# Fitting a nanobody to a helical face of Aboo_0645

How does a binder cover a surface where oily and charged side chains lie side by side? Burying nonpolar groups is generally favorable, but a charge that loses its surrounding water needs a new partner. The archaeal UPF0147 protein Aboo_0645 poses this problem at a mostly helical site, where aromatic and aliphatic residues sit among several carboxylates.

Target sequence: MSDKDKLYQEIVSMMEELSEDTSLPRNIRKGISNAKDILTKKEQALDVRIASAIFALDEIANDPNIPVHGRTMVYMIMGKLETLSKELSS

Starting nanobody sequence: QWQLVESGGGLVQAGGSLRLSCTASGFIGTIEVMGWYRQTAGNEREWVAFISSRGGTSYADSVKGRFTISRDNAKNTVYLQMNSLKPEDTAVYYCAARIRGIYGARRYWGQGTPVTVSS

This is the structural model for those sequences.
């Protein structure tokens, strides 16, 4: 499994876990699930999937109702997506 | 100083078509992604379609096959061609962009353009 594949799977796993974290408000969990769905639409180019997922996550991180631990995790996921995006453009 | 300016909304009968446009003007930076969200009364905004700087496209399942997003790089403009419109497509459509400047990337929203699809 390549380093890129491992990072991708890690990101998806983090999004799955966070979307199920009942300490987060329902709208936040749904937003994270939606961002995961955007990322995992495999029939579409990975670069647009990454950029679109980052856009969606950034909106979630700026929701005034997001708890601090949720915002921290969302920014961590966004950072990993940025890293993945850089490795695609080599 | 810079802004996203939408146009092309309106009233249309079911089965009809509309073309929305959004121009990013006055900005300094790189557009990473541009596209569209929509919002019905009392609901959260729903993403519709995005196009990346390299031209890759992504669509929500509810619009796939009916809507087409495209861009004109020379004009910093994206278009949303909406065909086979249904009453459930009625919403305010917002242009959205993520633009990377020297201090990082930020989200930008247009003012919204209303679309009404009558049966």
């Amino acid at each position: 499994m390549s380093d890129k594949d491992k990072l991708y799977q890690e990101i998806v796993s983090m999004m799955e876990e966070l979307s199920e974290d009942t300490s987060l408000p329902r709208n936040i969990r749904k937003g994270i699930s939606n961002a995961k769905d955007i990322l995992t639409k495999k029939e579409q180019a990975l670069d647009v999937r990454i950029a679109s997922a980052i856009f969606a996550l950034d909106e979630i991180a700026n929701d005034p109702n997001i708890p601090v631990h949720g915002r921290t995790m969302v920014y961590m996921i966004m950072g990993k997506l940025e890293t993945l995006s850089k490795e695609l453009s080599s | 100083q810079w802004q996203l300016v939408e146009s092309g909304g309106g009233l249309v009968q079911a089965g009809g078509s509309l073309r929305l446009s959004c121009t990013a003007s006055g900005f300094i930076g790189t557009i990473e992604v541009m596209g569209w969200y929509r919002q019905t009364a009392g609901n959260e905004r729903e993403w519709v379609a995005f196009i990346s700087s390299r031209g890759g496209t992504s669509y929500a399942d509810s619009v796939k096959g009916r809507f087409t997003i495209s861009r004109d790089n020379a004009k910093n403009t994206v278009y949303l061609q909406m065909n086979s419109l249904k009453p459930e497509d009625t919403a305010v459509y917002y242009c959205a962009a993520r633009i990377r400047g020297i201090y990082g990337a930020r989200r930008y929203w247009g003012q919204g353009t209303p679309v009404t699809v009558s049966s």

All structures and binding outcomes here are computed rather than measured. Residues are numbered sequentially along each chain, without an antibody numbering scheme. Each step makes one substitution, in the framework or a complementarity-determining region (CDR), and compares the variant with the current lead, the best design so far.

## Step 1: G56L

Would you expect G56L to loosen this binder's hold on the target?

Result: Yes, the predicted hold loosens. Binder Gly56, in CDR2, only grazes target Val48, and the leucine variant cannot be placed reliably. Glycine may supply a backbone shape or a clearance that leucine cannot. The starting design remains the current lead.

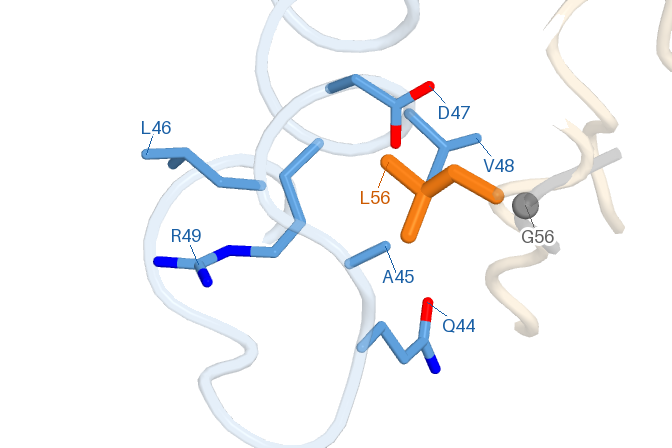
G56L laid onto the earlier design's pose near target Gln44 through Arg49, with the old residue gray, the new side chain orange and target residues blue. Throughout, dashed lines are the polar contacts of just the one model drawn; some don't hold up in repeat predictions, and the text doesn't count them.

## Step 2: Y59P

If Y59P were adopted, would it be worth keeping for binding purposes?

Result: Not especially; predicted binding barely changes. Tyr59 in CDR2 makes a backbone hydrogen bond to target Gln44, whereas proline, which has no backbone NH, merely brushes it. Binder Arg107 also loses its packing against target Glu59. Neither contact seems decisive, and Tyr59 stays.

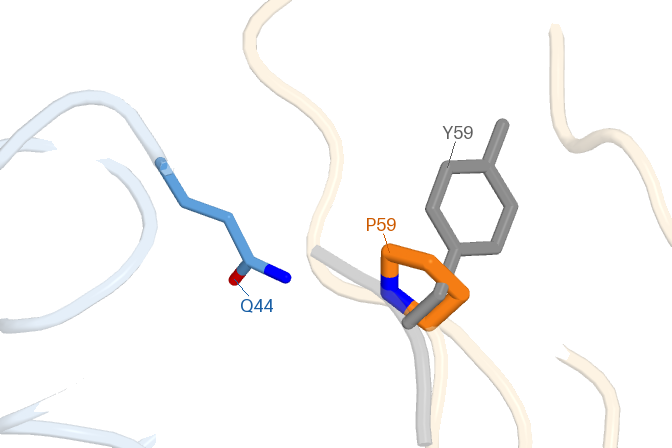
Y59P beside target Gln44.

## Step 3: R98M

Which word fits the R98M variant's binding: stronger or weaker?

Result: Weaker, by prediction. Arg98 in CDR3 lies against target Ile54 and Phe55 and forms salt bridges with target Asp58 and Glu82. Methionine offers a long nonpolar chain but no charge. Losing the ion pairs is a plausible cause, although the variant's pose is too uncertain to confirm it. Arg98 is retained.

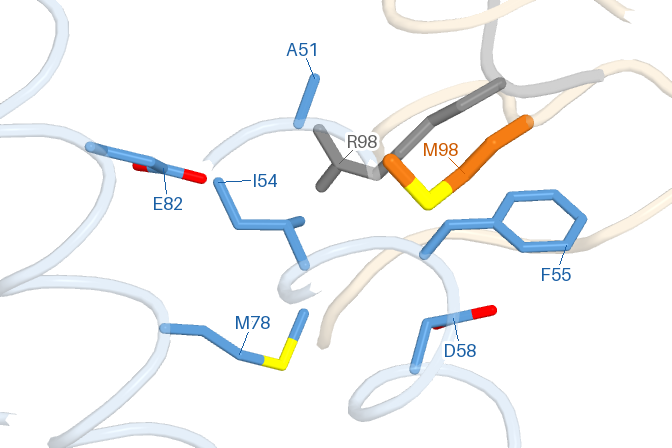
R98M among target Ile54, Phe55, Asp58 and Glu82.

## Step 4: T57Y

Does T57Y cost us anything in binding to the target?

Result: Yes, modelled binding drops. Thr57 in CDR2 has only glancing contact with target Gln44 and Val48. The tyrosine variant yields no dependable pose, so the contacts leave the loss unexplained, though a large ring may be hard to accommodate. The current lead is unchanged.

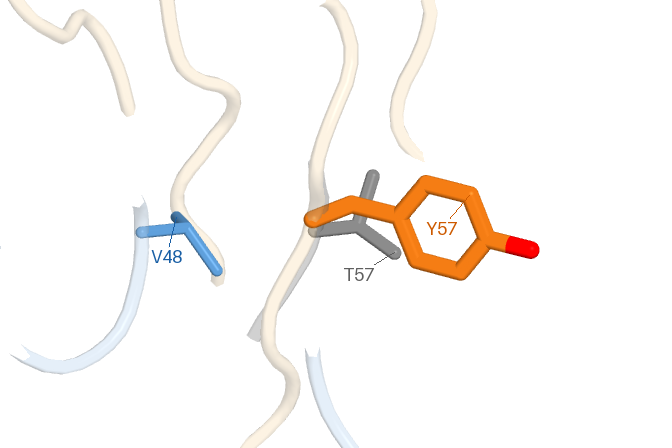
T57Y beside target Val48.

## Step 5: A96V

Is A96V likely to hurt the interaction with the target?

Result: No, it is predicted to help greatly. At the base of CDR3, both alanine and valine touch target Phe55, and valine's two extra carbons probably fill the space beside the ring more snugly.

Neighboring contacts shift too. Binder Arg107 gains a salt bridge with target Glu59 and contact with target Asn62, and binder Trp109 gains a hydrogen bond to the same glutamate. Binder Ser58 loses its hydrogen bond to target Gln44. A96V is carried forward.

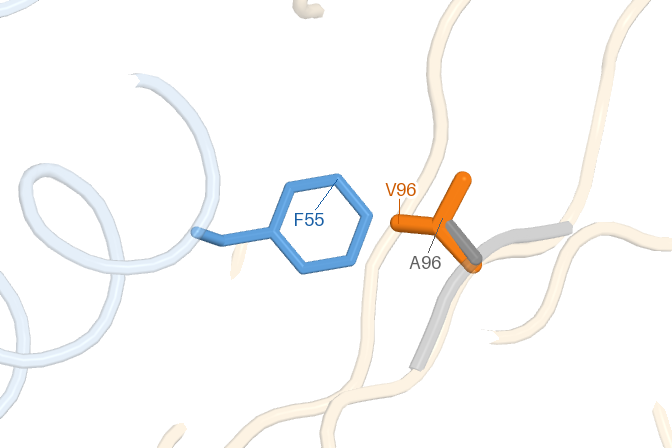
A96V beside target Phe55.

## Step 6: F50L

In terms of binding, is F50L an improvement or a regression over the current lead?

Result: A large predicted regression. Phe50 in CDR2 rests against target Ser52 and Phe55, and with leucine no trustworthy pose emerges. Nonpolar character alone seems insufficient, perhaps because a branched chain cannot reproduce the broad, flat surface of a ring. Phe50 stays.

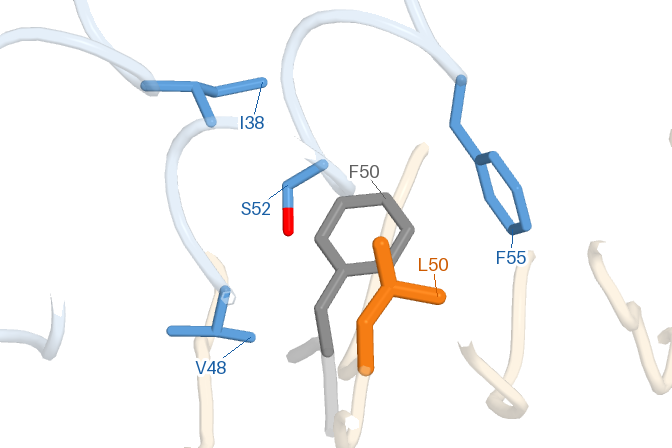
F50L with target Ile38, Val48, Ser52 and Phe55.

## Step 7: S52V

Would you expect S52V to loosen the nanobody's hold?

Result: Yes, the computed hold loosens sharply. The binder's Ser52, in CDR2, hydrogen bonds to target Asp47 and touches target Val48. The variant's placement is unresolved, but valine has no hydroxyl and would presumably crowd the carboxylate with methyl groups. The serine is kept.

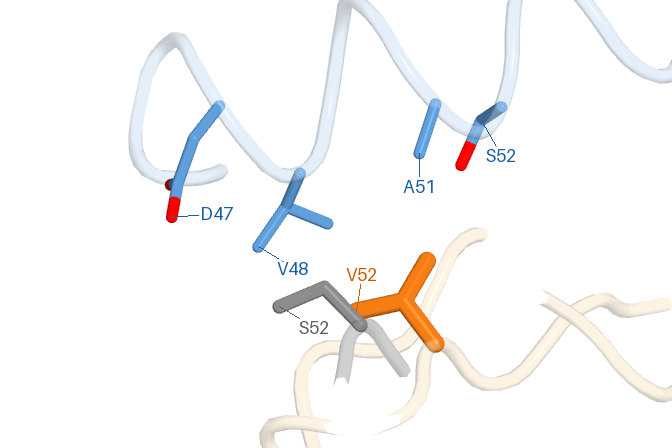
Binder substitution S52V near target Asp47, Val48, Ala51 and Ser52.

## Step 8: R107Y

Would R107Y be worth keeping for binding purposes?

Result: No, predicted binding declines steeply. Arg107 in CDR3 stretches across target Phe55, Asp58, Glu59 and Asn62, forming salt bridges with both acids. The tyrosine variant has no reliable pose. Its rigid ring may fit poorly while failing to replace those polar contacts, and it is set aside.

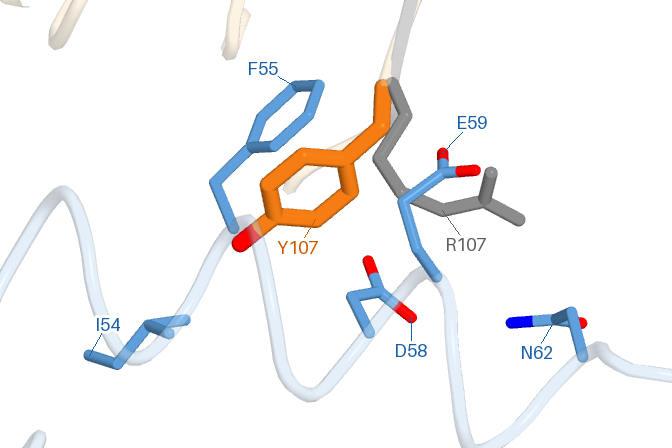
R107Y laid onto the earlier design's pose, with target Phe55, Asp58, Glu59 and Asn62.

## Step 9: R107N

Which word describes the R107N variant's binding: stronger or weaker?

Result: Stronger, by a wide predicted margin. Binder Asn107 gives up arginine's salt bridges with target Asp58 and Glu59 but still touches target Phe55. It now hydrogen bonds to that residue's backbone and to target Glu59. Binder Arg98 also loses its salt bridge with target Glu82.

A short amide with two well-placed hydrogen bonds apparently outweighs these losses. Salt bridges can be worth less than they look, since charges must shed water and long side chains must give up motion. R107N joins A96V in the current lead.

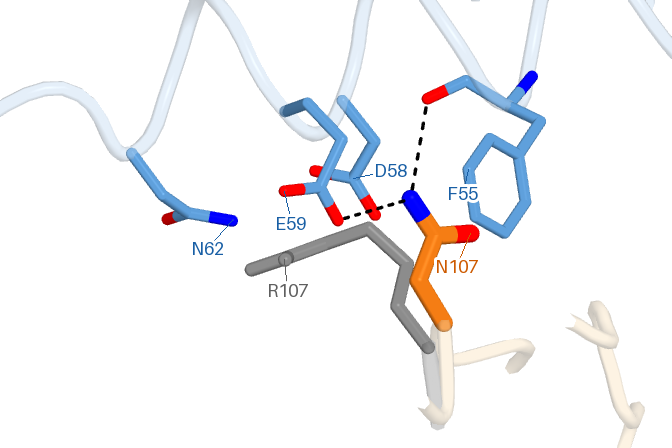
R107N with target Phe55, Asp58, Glu59 and Asn62.

## Step 10: N107S

Does N107S cost us anything in binding?

Result: Yes, much of the predicted binding is lost. Serine keeps contact with target Phe55 and hydrogen bonds to target Asp58, but both of asparagine's hydrogen bonds disappear. Being small and polar seems not to be enough; the amide's reach and geometry probably matter. Asn107 stays.

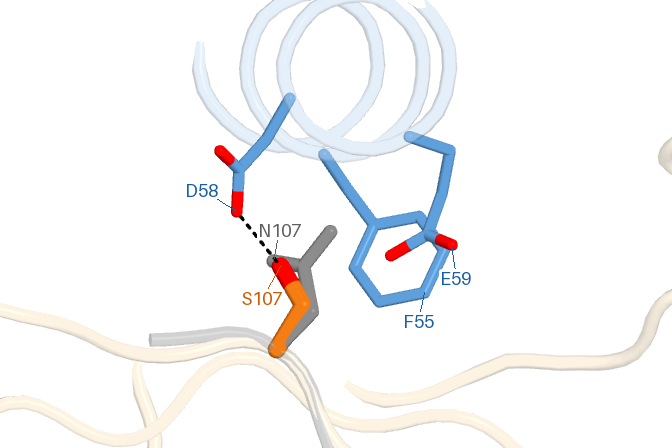
N107S with target Phe55, Asp58 and Glu59.

## Step 11: N107L

Is N107L likely to hurt the interaction?

Result: Yes, it is expected to hurt badly. Leucine is close to asparagine in size, but its side chain cannot hydrogen bond to target Glu59 or the backbone of target Phe55. Although the variant cannot be positioned with confidence, the comparison again points to the amide, which is retained.

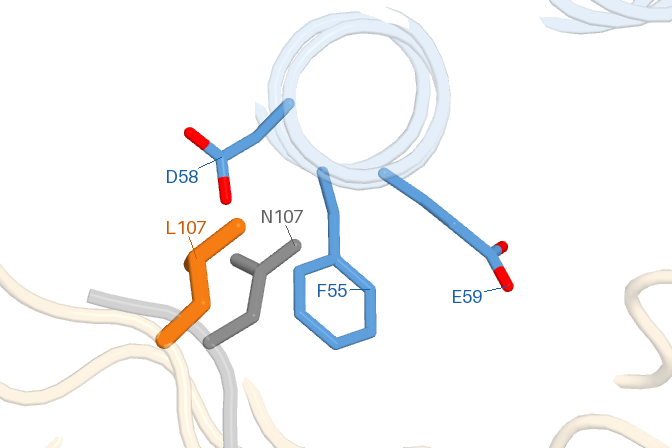
N107L with target Phe55, Asp58 and Glu59.

## Step 12: S58I

Is S58I an improvement or a regression in binding over the current lead?

Result: A predicted improvement. Ser58 in CDR2 touches target Gln44 and Val48, having lost its hydrogen bond in step 5. Isoleucine keeps both contacts and also reaches target Ile38 and Lys41. The extra nonpolar burial probably outweighs the loss of a salt bridge between binder Arg45 and target Glu59. S58I is carried forward with A96V and R107N.

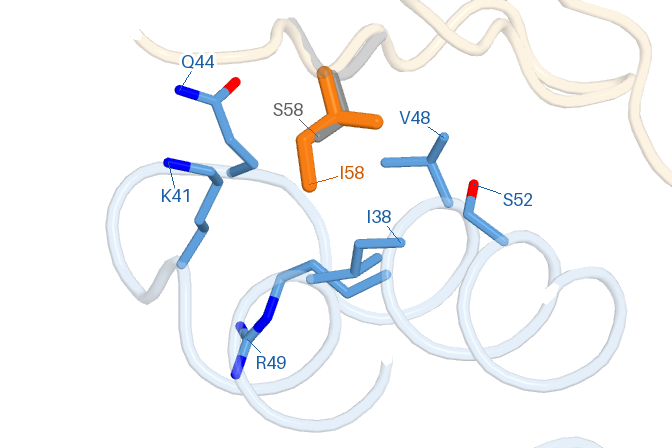
S58I among target Ile38, Lys41, Gln44 and Val48.

## Step 13: I58H

Would you expect I58H to loosen the hold on the target?

Result: Yes, the modelled hold loosens. Histidine touches target Lys41, Gln44, Val48 and Arg49, and trades packing against target Ile38 for a hydrogen bond to its backbone. Binder Trp47 loses contact with target Lys41. A polar ring seems to suit this patch less well than an aliphatic chain, despite the new bond. Ile58 stays.

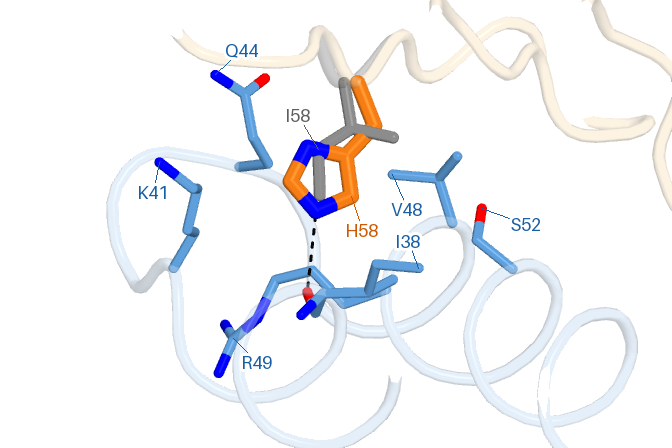
I58H among target Ile38, Lys41, Gln44, Val48 and Arg49.

## Step 14: T57N

If T57N were adopted, would it be worth keeping?

Result: Not especially; computed binding hardly moves. Like threonine, asparagine only skims target Gln44 and Val48. Taken with step 4, this suggests a peripheral position that accepts a modest side chain more readily than a bulky one. Thr57 remains.

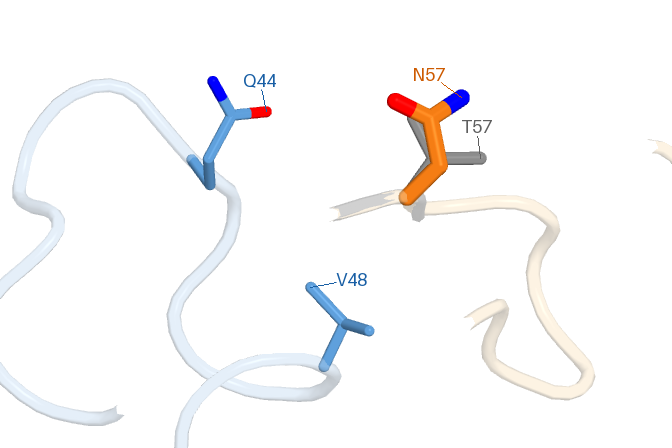
T57N beside target Gln44 and Val48.

## Step 15: R98T

Is the R98T variant's binding stronger or weaker?

Result: Far weaker, by prediction. In the current lead, Arg98 lies along target Ile54 and Phe55 and pairs with target Asp58. Threonine retains only a faint contact with that phenylalanine. Since methionine also falls short in step 3, this position probably needs both reach and positive charge. Arg98 is kept.

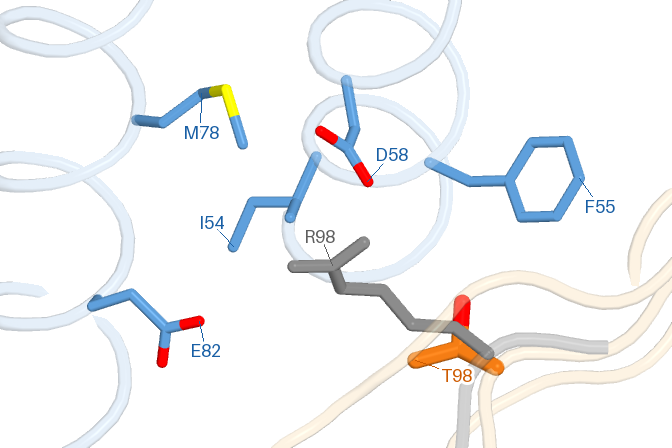
R98T with target Ile54, Phe55, Asp58 and Glu82.

## Step 16: A97F

Does A97F cost us anything in binding?

Result: No cost; predicted binding holds about level. At this CDR3 position, both alanine and phenylalanine scarcely meet target Phe55, although binder Val33 gains contact with that ring in the variant. Unlike its two neighbors, residue 97 probably points away from the interface. A97F is not adopted.

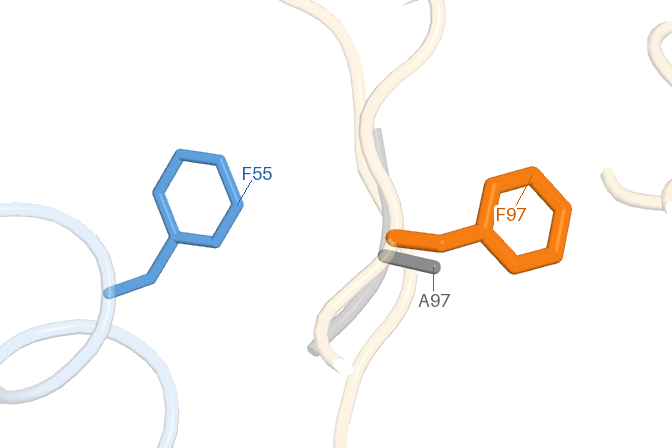
A97F near target Phe55.

## Step 17: V33I

Is V33I likely to hurt the interaction with the target?

Result: No, the modelled interaction stays about the same. Val33 in CDR1 sits against target Ala51, and isoleucine extends to target Phe55 as well. That ring already has several binder partners, so another may add little. Val33 stays.

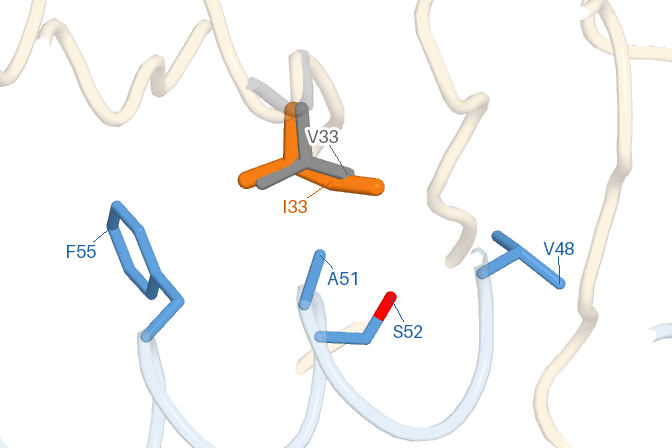
V33I with target Val48, Ala51, Ser52 and Phe55.

## Step 18: R54K

In terms of binding, is R54K an improvement or a regression?

Result: Neither; it is predicted to perform on par. Arg54 in CDR2 lies at the very edge of contact with target Asp47 and Ser89, and lysine brushes only the aspartate. The charge is preserved and little contact is at stake, which may explain the tie. The current lead stands.

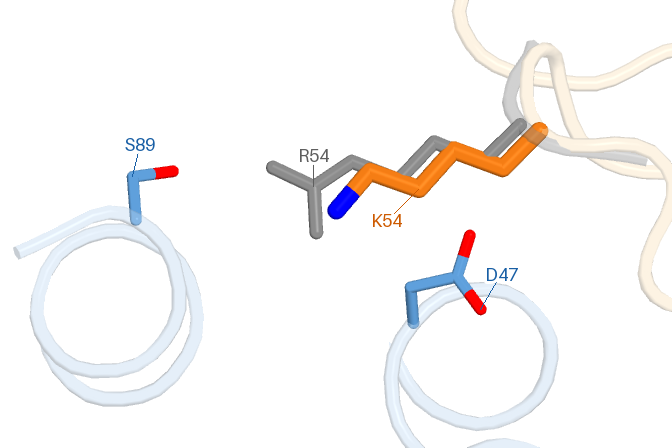
R54K near target Asp47 and Ser89.

## Step 19: Y59W

Would you expect Y59W to loosen this binder's hold?

Result: No, the predicted hold is essentially unchanged. In the current lead, Tyr59 only grazes target Lys41, while tryptophan settles against target Gln44. With proline also tolerated in step 2, this side chain appears to matter little. Y59W is not carried forward.

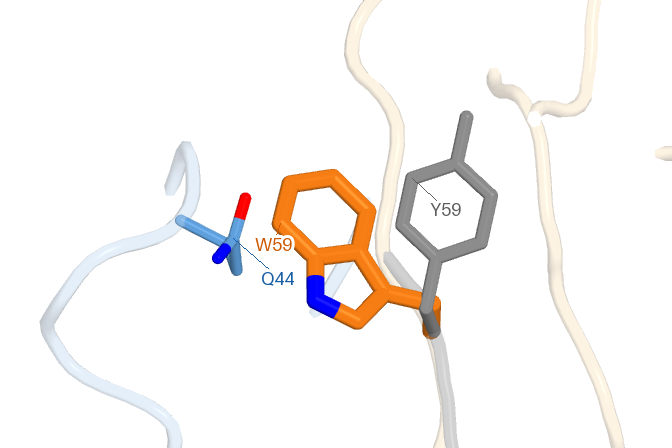
Y59W beside target Gln44.

## The design with S58I, A96V and R107N

The best design in the series is the current lead from step 12. It is predicted to bind far better than the starting nanobody, and its interface is modelled with confidence.

Final sequence: QWQLVESGGGLVQAGGSLRLSCTASGFIGTIEVMGWYRQTAGNEREWVAFISSRGGTIYADSVKGRFTISRDNAKNTVYLQMNSLKPEDTAVYYCVARIRGIYGARNYWGQGTPVTVSS

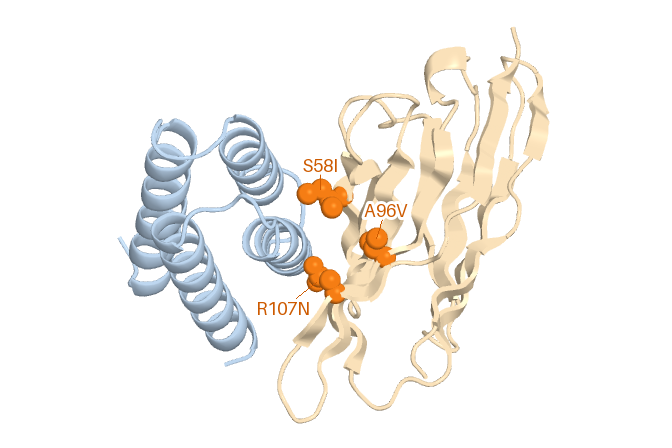
The whole final complex, with the target pale blue, the binder pale orange and the side chains changed by S58I, A96V and R107N as orange spheres.

## What this target wants from a binder

The predictions favor a close-fitting enclosure for target Phe55. Binder Tyr37, Phe50 and Trp109 provide aromatic walls, and valine serves much better than alanine at position 96. A second patch, around target Ile38 and Val48, favors aliphatic isoleucine at binder position 58 over serine or histidine.

The target's acids appear to need individually fitted partners. The favored binder residues are Ser52, whose hydroxyl meets target Asp47; Arg98, whose long charged chain reaches target Asp58; and Asn107, whose amide links target Glu59 and the backbone of target Phe55. Binder Asp61, Lys64 and Arg100 form further modelled salt bridges, but no step tests their worth.

The predictions argue against leucine for the ring at binder position 50, valine for the hydroxyl at 52, methionine or threonine at 98, and any tested alternative to asparagine at 107. They also disfavor bulk at 56 and 57, while the substitutions tried at 33, 54, 59 and 97 make little difference. Overall, they favor snug nonpolar packing and precisely placed polar groups over simply adding contacts or charge.